The target is a thioredoxin family protein from Vibrionaceae; proteins of this family typically carry out thiol-disulfide chemistry. The binder is a nanobody, a single antibody domain that usually recognizes its target through three loops, CDR1 to CDR3. Both chains are numbered sequentially, so the nanobody positions do not follow an antibody numbering scheme.

Target: MIRFLFLPLLLVSSMAAARPDNIYDPSRDAFSDYQNARISASSKHQNIFVIAGGNWCSYCYKFERNLKESALDLVIENNFILMKANFGDGNDNERFFSLFPEITIYPHIMIISPEGKLLESTVPSTESEFRGLLSKYAVTATSA

Starting nanobody: EVQLVESGGGLVQAGGSLRLSCVASGITLDNDVLAWYRQPPGNERDWVATIWDSLTAYADSVKGRFTVSRDNAKNTLYLQMNSLEPEDTATYYCWDVDAKIWGQGTLVTVSS

The two are predicted to dock like this:
């Protein structure tokens, strides 16, 4: 008589697929991300484009959708060091945000030089104003 | 009537070059985000390049070989394709991202 042992079926965790609409990661340390962004910015001679917000922020979702629909997310990724900085949901990233003037309205944009100089801190109110930030602060390999 | 019309496709040997054009009528392209996509035979449409104002972005597979540009006076978007490879064989589409209008495409075939 052969006894078959019940092999328990291991359920593959679906945790990676459980949050399709998250646009910020509260588990990330924005100070550490900023240090890495500074290294990349220096190497590529590009400014850092910081978008501060959280998954609780309805305007942050509208902003993210508008970036994707206009393909400006691709323009930012290729012309800046893009960094999304989480605020809220159990991680206020106080060490990172204390480096800069207080932010009270989200989404909030900061443009930072490779040397760590704050070049711009603003809440974009129009698509035209936002696109103007890209033209103003993108470092192009233009004529010498 | 609003339309985008691509041209400049054709058969080219590997290592060769082509310049694609996309001429708009019924709209102006100035201040719009403009893009090139391509659809290889039997595959999905893939992003190639985007231009807005003077800023450009390229897919990794074409960076250094392809150059997107535009001439607002001619209402035309260009794609200069150099060092072509057989993997670049596709129908190339221009897209006005802001107006949400596709061109009809132009076929590029790169033979080895």
């Amino acid at each position: 008589m052969i006894r078959f042992l019940f092999l328990p079926l291991l359920l593959v965790s679906s945790m990676a697929a459980a949050r399709p609409d998250n646009i910020y990661d509260p588990s990330r340390d924005a100070f550490s991300d900023y240090q890495n962004a500074r290294i990349s910015a220096s190497s590529k001679h590009q400014n850092i484009f910081v978008i501060a917000g959280g998954n609780w922020c309805s305007y942050c979702y509208k902003f993210e959708r508008n970036l994707k629909e206009s393909a400006l997310d691709l323009v930012i990724e290729n012309n800046f060091i893009l960094m999304k900085a989480n605020f809220g949901d159990g991680n206020d990233n106080e060490r990172f945000f204390s480096l800069f003037p207080e932010i009270t309205i989200y989404p909030h944009i900061m443009i930072i030089s490779p040397e760590g100089k704050l070049l711009e801190s603003t809440v974009p109110s129009t698509e035209s104003e936002f696109r103007g930030l890209l033209s103003k602060y993108a470092v192009t390999a233009t004529s010498a | 009537e609003v339309q985008l019309v691509e041209s400049g496709g054709g058969l080219v040997q590997a290592g060769g070059s082509l310049r694609l054009s996309c001429v708009a009528s019924g709209i102006t392209l100035d201040n719009d985000v403009l893009a090139w996509y391509r659809q290889p035979p039997g595959n999905e449409r893939d992003w190639v390049a985007t231009i807005w104002d003077s800023l450009t972005a390229y897919a990794d597979s074409v960076k250094g070989r392809f150059t997107v540009s535009r001439d607002n006076a001619k209402n035309t978007l260009y794609l200069q394709m150099n060092s072509l490879e057989p993997e670049d064989t596709a129908t190339y589409y221009c897209w006005d991202v802001d107006a949400k209008i596709w061109g009809q495409g132009t076929l590029v075939t790169v033979s080895s």

The site lies on two helical stretches of the target, Ser70 to Asn79 and Arg131 to Ser135, with Ala71 and Ala138 in adjoining loops. It offers a greasy surface (Leu72, Leu74, Val75, Leu134) edged by polar Asn78, Asn79 and Ser135 and by positively charged Arg131. In the starting model, CDR2 covers most of it: Trp52 and Leu55 lie against the hydrophobic residues, Ala57 sits against Leu74 and Asn78, and Asp53 hydrogen-bonds to Ser135. CDR1 adds Val33 against Leu72, and CDR3 adds Val97 near Ser70 and Ala71 and a salt bridge from Asp98 to Arg131. The structures are models, and every verdict on binding is a prediction computed from the modelled interface, not a measurement.

The first mutant carried Ala57→Leu, in CDR2. The calculation strongly disfavored it, and the template stayed as it was. Ala57 had packed against the target's Leu74 and Asn78; with leucine, the model no longer settled on a dependable placement. The likely reason is size: a small side chain was replaced by a bulky one at a close contact.

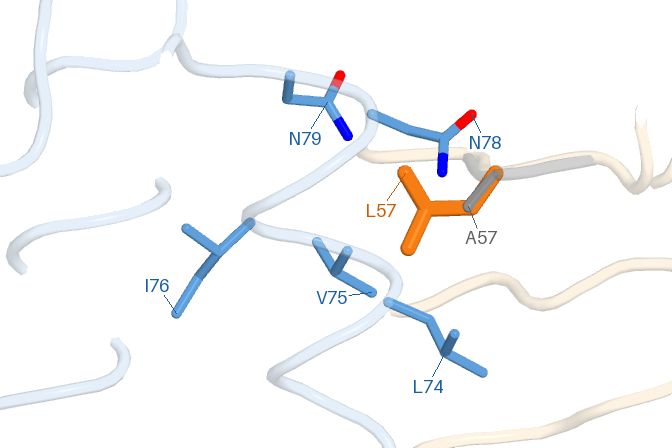
Ala57→Leu laid onto the earlier design's pose, old side chain gray, new one orange, and target residues Leu74, Val75, Ile76, Asn78 and Asn79 blue. Each close-up shows one of several predicted models, with close polar atoms joined by dashes; the text follows the consensus of the predictions, so the two can differ.

Three CDR2 changes came together next: Asp53→Val, Leu55→Gly and Ala57→Asp. The mutant was predicted to bind far more weakly, so none was kept. The template had a hydrogen bond from Asp53 to the target's Ser135, and Leu55 nestled among Val75, Asn79, Leu134 and Ala138. Glycine has no side chain to fill that place, which may have contributed, but the trial cannot divide the blame among the three.

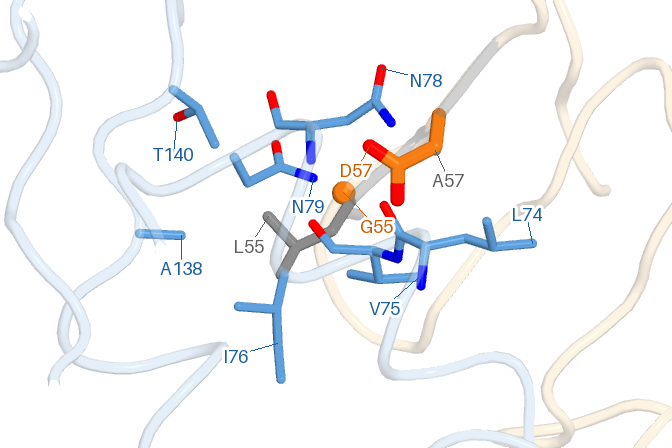
Leu55→Gly and Ala57→Asp laid onto the earlier design's pose, with target residues including Leu74, Val75, Asn78, Asn79 and Ala138.

Ala57→Pro, tried alone, was also predicted to be very harmful, and the template was retained. The alanine's contacts with Leu74 and Asn78 could not be followed into the mutant, whose pose was unreliable. Proline restricts the backbone and is bulkier than alanine; either property could plausibly disturb this stretch of CDR2.

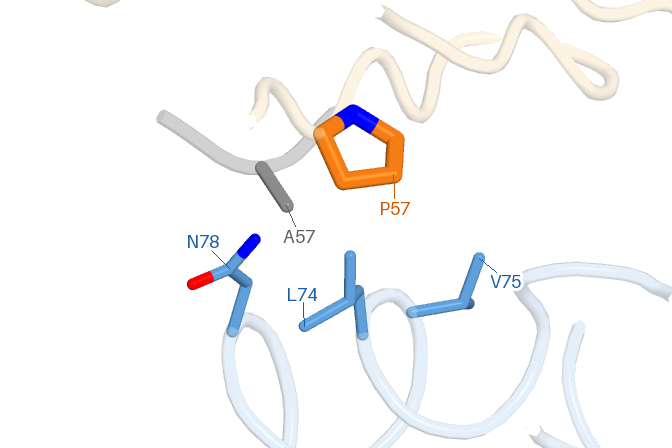
Ala57→Pro beside target residues Leu74, Val75 and Asn78.

With Leu55→Gln in CDR2, the modelled interaction got weaker, by a clear margin though not a drastic one, and leucine stayed. Leu55 sat in a largely nonpolar setting formed by the target's Val75, Leu134 and Ala138, with Asn79 alongside. Glutamine is similar in length but polar, so a plausible cost is burying an amide where a hydrocarbon had been.

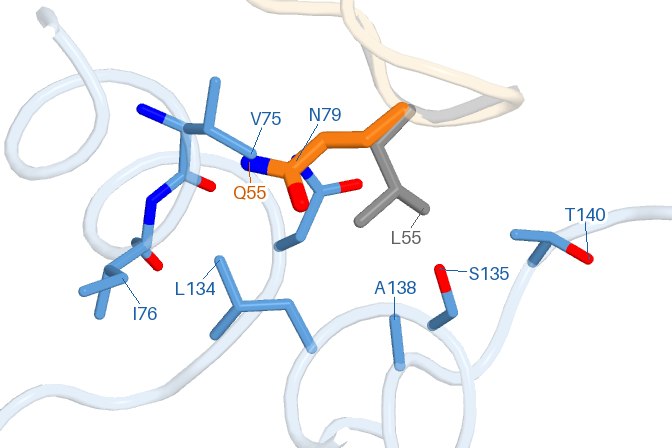
Leu55→Gln laid onto the earlier design's pose, with target residues including Val75, Asn79, Leu134, Ser135 and Ala138.

At the same position, Leu55→Phe was disfavored heavily by the calculation, and the template did not change. Phenylalanine is hydrophobic, so polarity cannot be the objection here. Its larger, rigid aromatic ring may simply not suit the space that leucine had occupied against Val75, Asn79, Leu134 and Ala138.

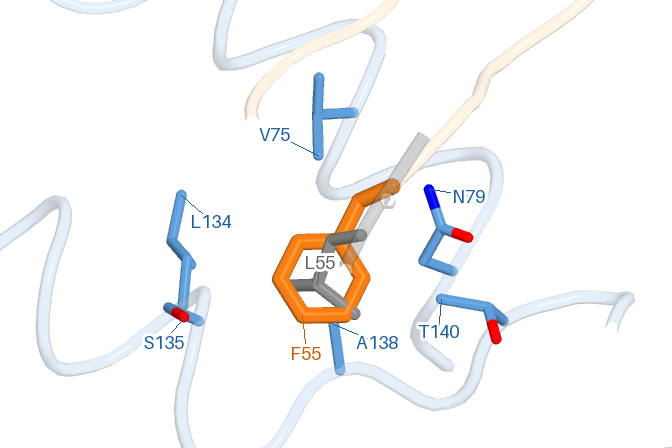
Leu55→Phe with target residues including Val75, Asn79, Leu134, Ser135 and Ala138.

Another mutant joined Val33→Gln in CDR1, Trp52→Gln in CDR2 and Lys100→Gln in CDR3. Binding was predicted to weaken greatly, and all three were dropped. Val33 had touched the target's Leu72, while Trp52 had spread over Leu72, Arg131, Leu134 and Ser135; Lys100 had no lasting contact. Two nonpolar contact residues became polar at once, a likely source of trouble, although their separate shares are unknown.

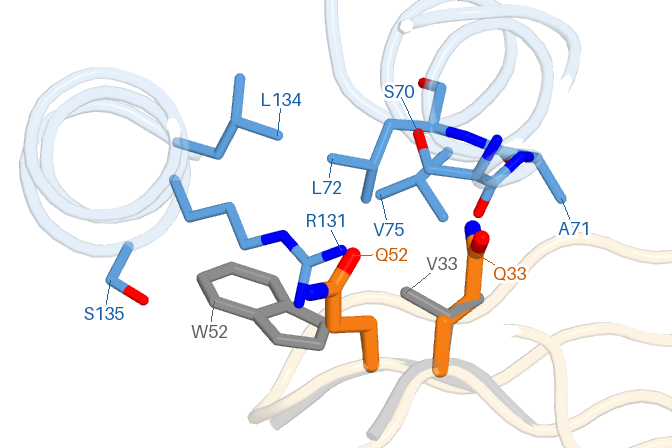
Val33→Gln and Trp52→Gln laid onto the earlier design's pose, with target residues including Leu72, Arg131, Leu134 and Ser135.

Thr56→Glu and Ala57→Ser in CDR2 were combined with Val97→Lys in CDR3. This mutant was predicted to be severely harmful, leaving the template in place. Thr56 had offered its backbone to hydrogen-bond with the target's Asn79, and Val97 had packed against Ser70 and Ala71. Lysine puts a charge where a small hydrophobic group had been, which may have hurt, but the three effects remain entangled.

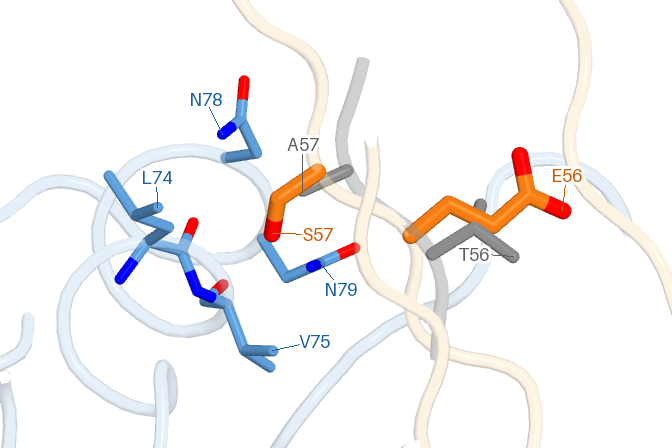
Thr56→Glu and Ala57→Ser near target residues Leu74, Val75, Asn78 and Asn79.

The next trial brought Asp53→Glu, Leu55→Glu and Ala57→Met together, all in CDR2. The calculation rated it far below the template, which therefore stood. Glu53 kept the negative charge of Asp53 on a longer side chain, Glu55 placed a charge in leucine's nonpolar surroundings, and Met57 enlarged the tight alanine position. The charge at 55 is a reasonable suspect, but no single change can be held responsible.

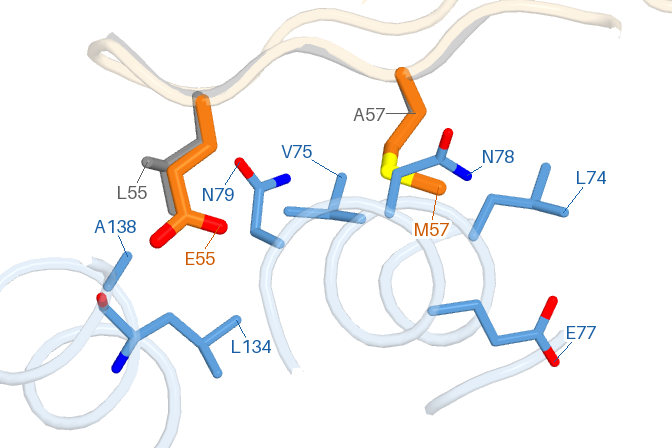
Leu55→Glu and Ala57→Met laid onto the earlier design's pose, with target residues including Leu74, Val75, Asn78, Asn79, Leu134 and Ala138.

Thr56→His, a single change in CDR2, was predicted to be harmless: the modelled interaction was about as strong as before, and the template kept its threonine. The hydrogen bond to the target's Asn79 survived, as one might expect, since it comes from the backbone at position 56 and not from the side chain. Nearby Tyr58 gained a backbone hydrogen bond to Asn78, without a noticeable overall benefit.

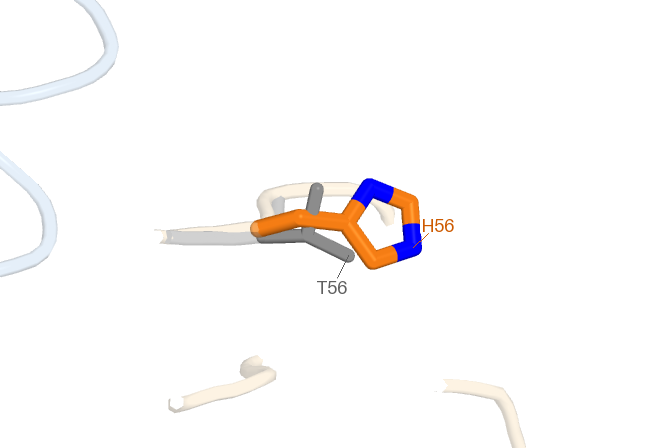
Thr56→His, with no target residue close enough to be drawn.

Trp52→Phe was then tested with Ala57→Ser and Val97→Lys. The mutant was predicted to be much weaker, and nothing was carried over. Trp52 had touched Leu72, Arg131, Leu134 and Ser135 on the target; phenylalanine stays aromatic but covers less surface. Because the serine and lysine changes had also been part of an earlier unfavorable combination, this result says little about phenylalanine itself.

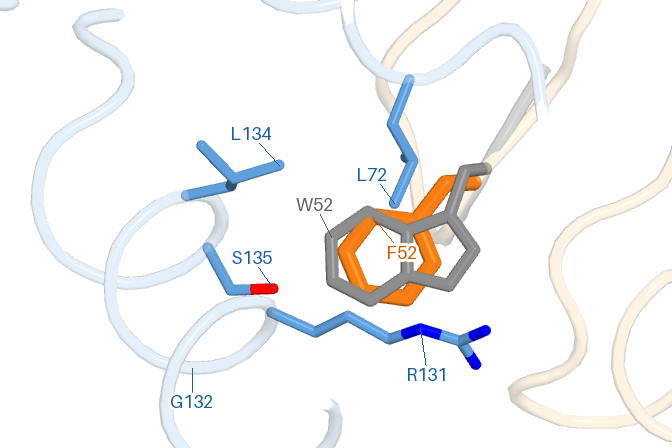
Trp52→Phe with target residues Leu72, Arg131, Gly132, Leu134 and Ser135.

Asp53→Met, alone in CDR2, was favored by the calculation, a clear improvement, and became part of the template. This happened even though the hydrogen bond from Asp53 to the target's Ser135 disappeared and Met53 made no lasting contact in its place. Losing a charged, water-loving side chain beside a mostly nonpolar surface may have helped, but the contacts themselves do not explain the gain.

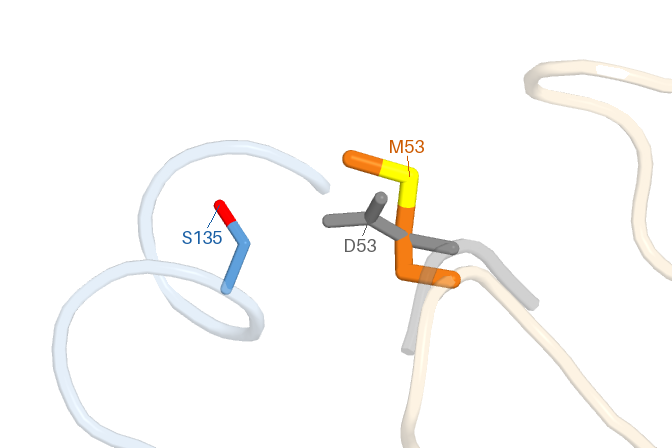
Asp53→Met beside target residue Ser135.

On this Met53 template, Leu55→Ile was predicted to weaken binding severely, and leucine was kept. Leu55 was now packing against the target's Val75, Asn79 and Ala138. Isoleucine is equally hydrophobic and nearly the same size, differing mainly in where its side chain branches. That shape difference may matter, but with no trustworthy pose for the mutant, the contacts leave the size of the drop unexplained.

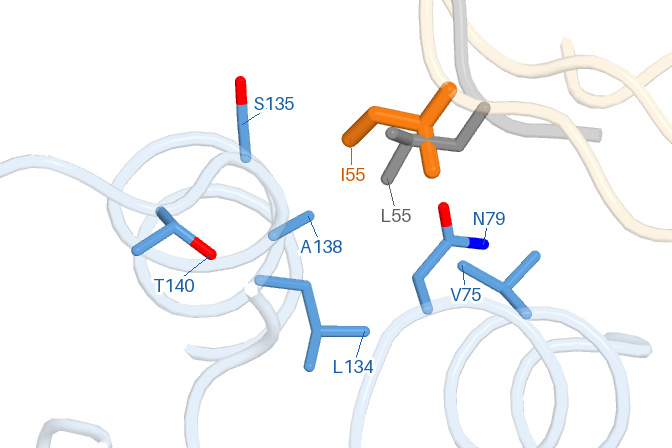
Leu55→Ile with target residues including Val75, Asn79, Leu134, Ser135 and Ala138.

Thr50→Ser and Thr56→Val in CDR2 were paired with Asp98→Ser in CDR3. The outcome was a large predicted loss, so the template stood. The backbone hydrogen bond from position 56 to Asn79 persisted, Trp52 regained contact with Leu72, and Tyr58 picked up a backbone hydrogen bond to Asn78. Against that, Thr50's slight contacts vanished, Ala57 moved off Leu74, and the Asp98 salt bridge with the target's Arg131 was gone. Losing that charge pairing is the most obvious candidate, though not an isolated one.

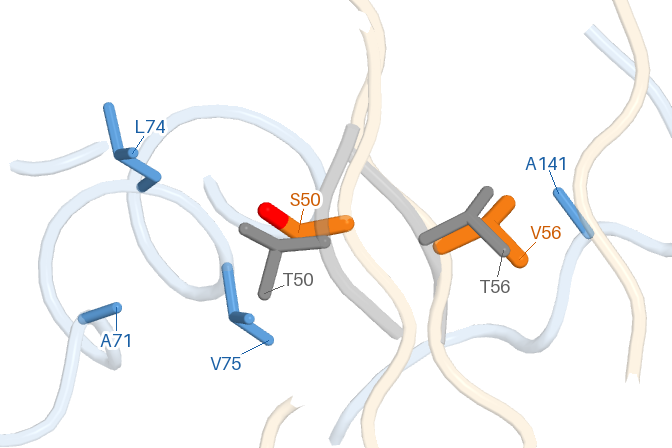
Thr50→Ser and Thr56→Val with target residues Ala71, Leu74, Val75 and Ala141.

Asp30→Ser in CDR1 was joined by Thr50→Val and Leu55→Ile in CDR2. This mutant was predicted to strengthen binding by a wide margin, and all three changes entered the template. Val50 now packed firmly on the target's Ala71 and Leu74, where threonine had only grazed the surface, and Ile55 met Asn79, Ser135 and Ala138. Tyr58 gained a backbone hydrogen bond to Asn78, while Ala57 lost Leu74. Valine's extra nonpolar character fits that greasy patch, but the credit is shared; notably, isoleucine at 55 had fared badly without these partners.

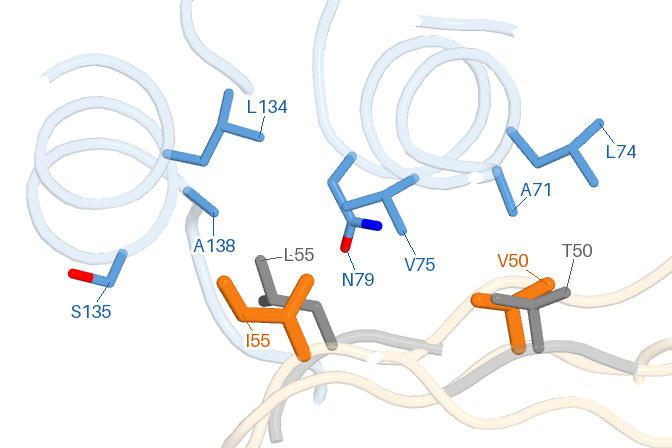
Thr50→Val and Leu55→Ile with target residues including Ala71, Leu74, Asn79, Ser135 and Ala138.

Asp32→His, in CDR1, left the predicted strength essentially unchanged, and the template kept its aspartate. Neither side chain made a lasting contact with the target, which is consistent with so little happening when the charge was removed.

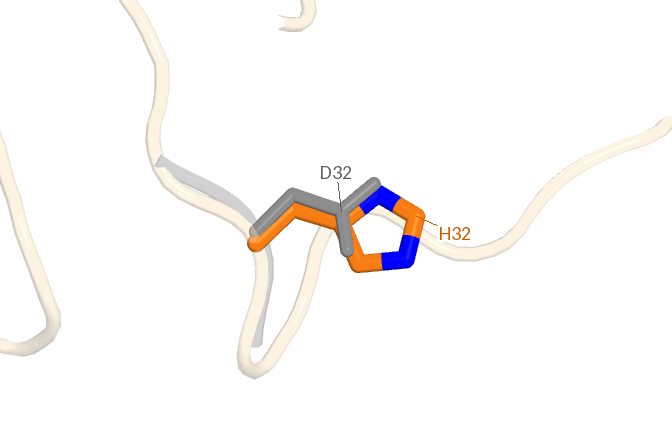
Asp32→His, with no target residue close enough to be drawn.

Ser54→Thr, Ala57→Arg and Tyr58→Trp were introduced together in CDR2. The calculation disfavored the mutant strongly, and the template was left alone. Ser54 had only skimmed the target's Thr140, Ala57 had packed on Asn78, and Tyr58 had hydrogen-bonded to Asn78 through its backbone. A long, charged arginine in place of a close-fitting alanine is a plausible problem, but the trial does not single it out.

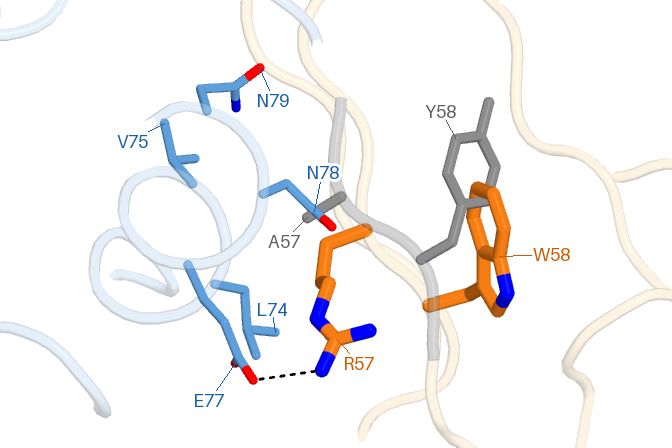
Ala57→Arg and Tyr58→Trp with target residues Leu74, Val75, Glu77, Asn78 and Asn79.

With Trp52→Met in CDR2, the modelled interaction got clearly stronger, and methionine joined the template. Trp52 had been resting on the target's Arg131 and Ser135; Met52 instead reached Leu72, Val75, Arg131 and Leu134. Around it, Met53 gained contact with Ser135 and Ile55 with Val75. A slimmer, flexible hydrophobic side chain probably adapts better to this surface than the broad, rigid indole.

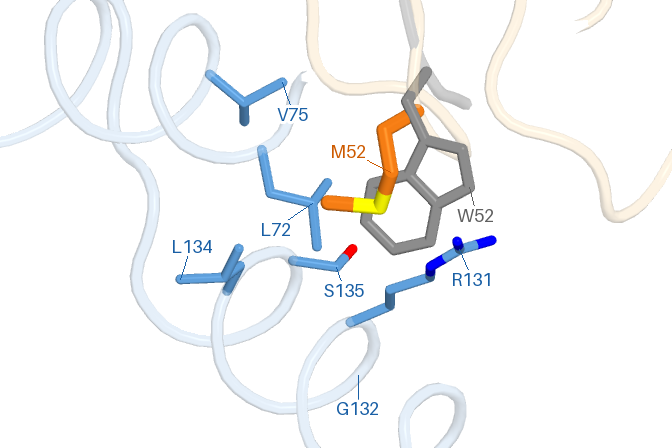
Trp52→Met with target residues Leu72, Val75, Arg131, Gly132, Leu134 and Ser135.

Tyr58→Phe, also in CDR2, made almost no difference to predicted binding, so tyrosine remained. The hydrogen bond to the target's Asn78 was preserved because the backbone makes it, and the only thing removed, the side chain's hydroxyl, appears dispensable.

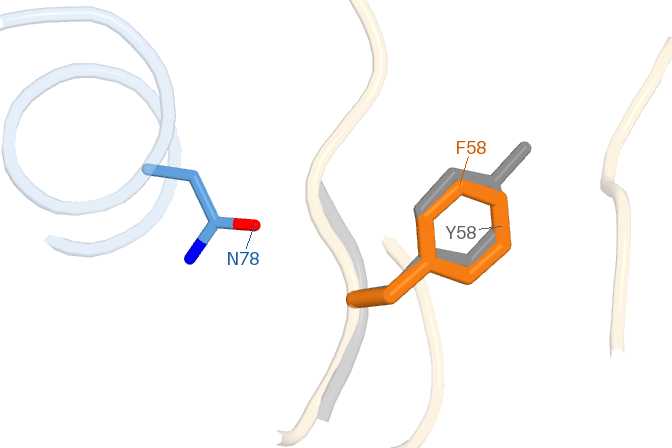
Tyr58→Phe beside target residue Asn78.

The best design overall is therefore the Trp52→Met mutant, which also carries Asp30→Ser, Thr50→Val, Asp53→Met and Leu55→Ile. It is predicted to bind far more strongly than the starting nanobody, with a confidently modelled interface.

Final nanobody: EVQLVESGGGLVQAGGSLRLSCVASGITLSNDVLAWYRQPPGNERDWVAVIMMSITAYADSVKGRFTVSRDNAKNTLYLQMNSLEPEDTATYYCWDVDAKIWGQGTLVTVSS

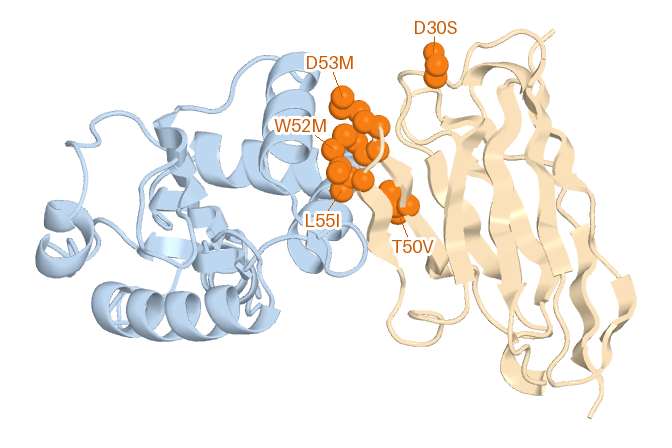
The whole final complex, target pale blue and binder pale orange, with the side chains that differ from the start shown as orange spheres.

What this target wants, as far as the predictions go, is a mostly nonpolar CDR2 shaped closely to its helices. At position 52 they favor methionine over tryptophan, reaching Leu72, Val75, Arg131 and Leu134; glutamine and phenylalanine appeared only in unfavorable combinations. Methionine is also favored at 53 over aspartate, whose hydrogen bond proved expendable. Position 50 seems to suit valine, against Ala71 and Leu74, though that change was never tested alone. Position 55 calls for an aliphatic side chain: glutamine and phenylalanine were both disfavored, and isoleucine succeeded only alongside the changes at 30 and 50.

Position 57 is best left as alanine. Leucine and proline each failed there alone in the calculations, and every combination that altered it was unfavorable too. Positions 56 and 58 contribute backbone hydrogen bonds to Asn79 and Asn78, so histidine at 56 and phenylalanine at 58 were tolerated. In CDR3, the predictions give reason to keep Val97 against Ser70 and Ala71, and Asp98 opposite Arg131, although the evidence at both comes only from mutants with several changes. The main things to avoid are polar or charged groups in the greasy center and extra bulk at 57.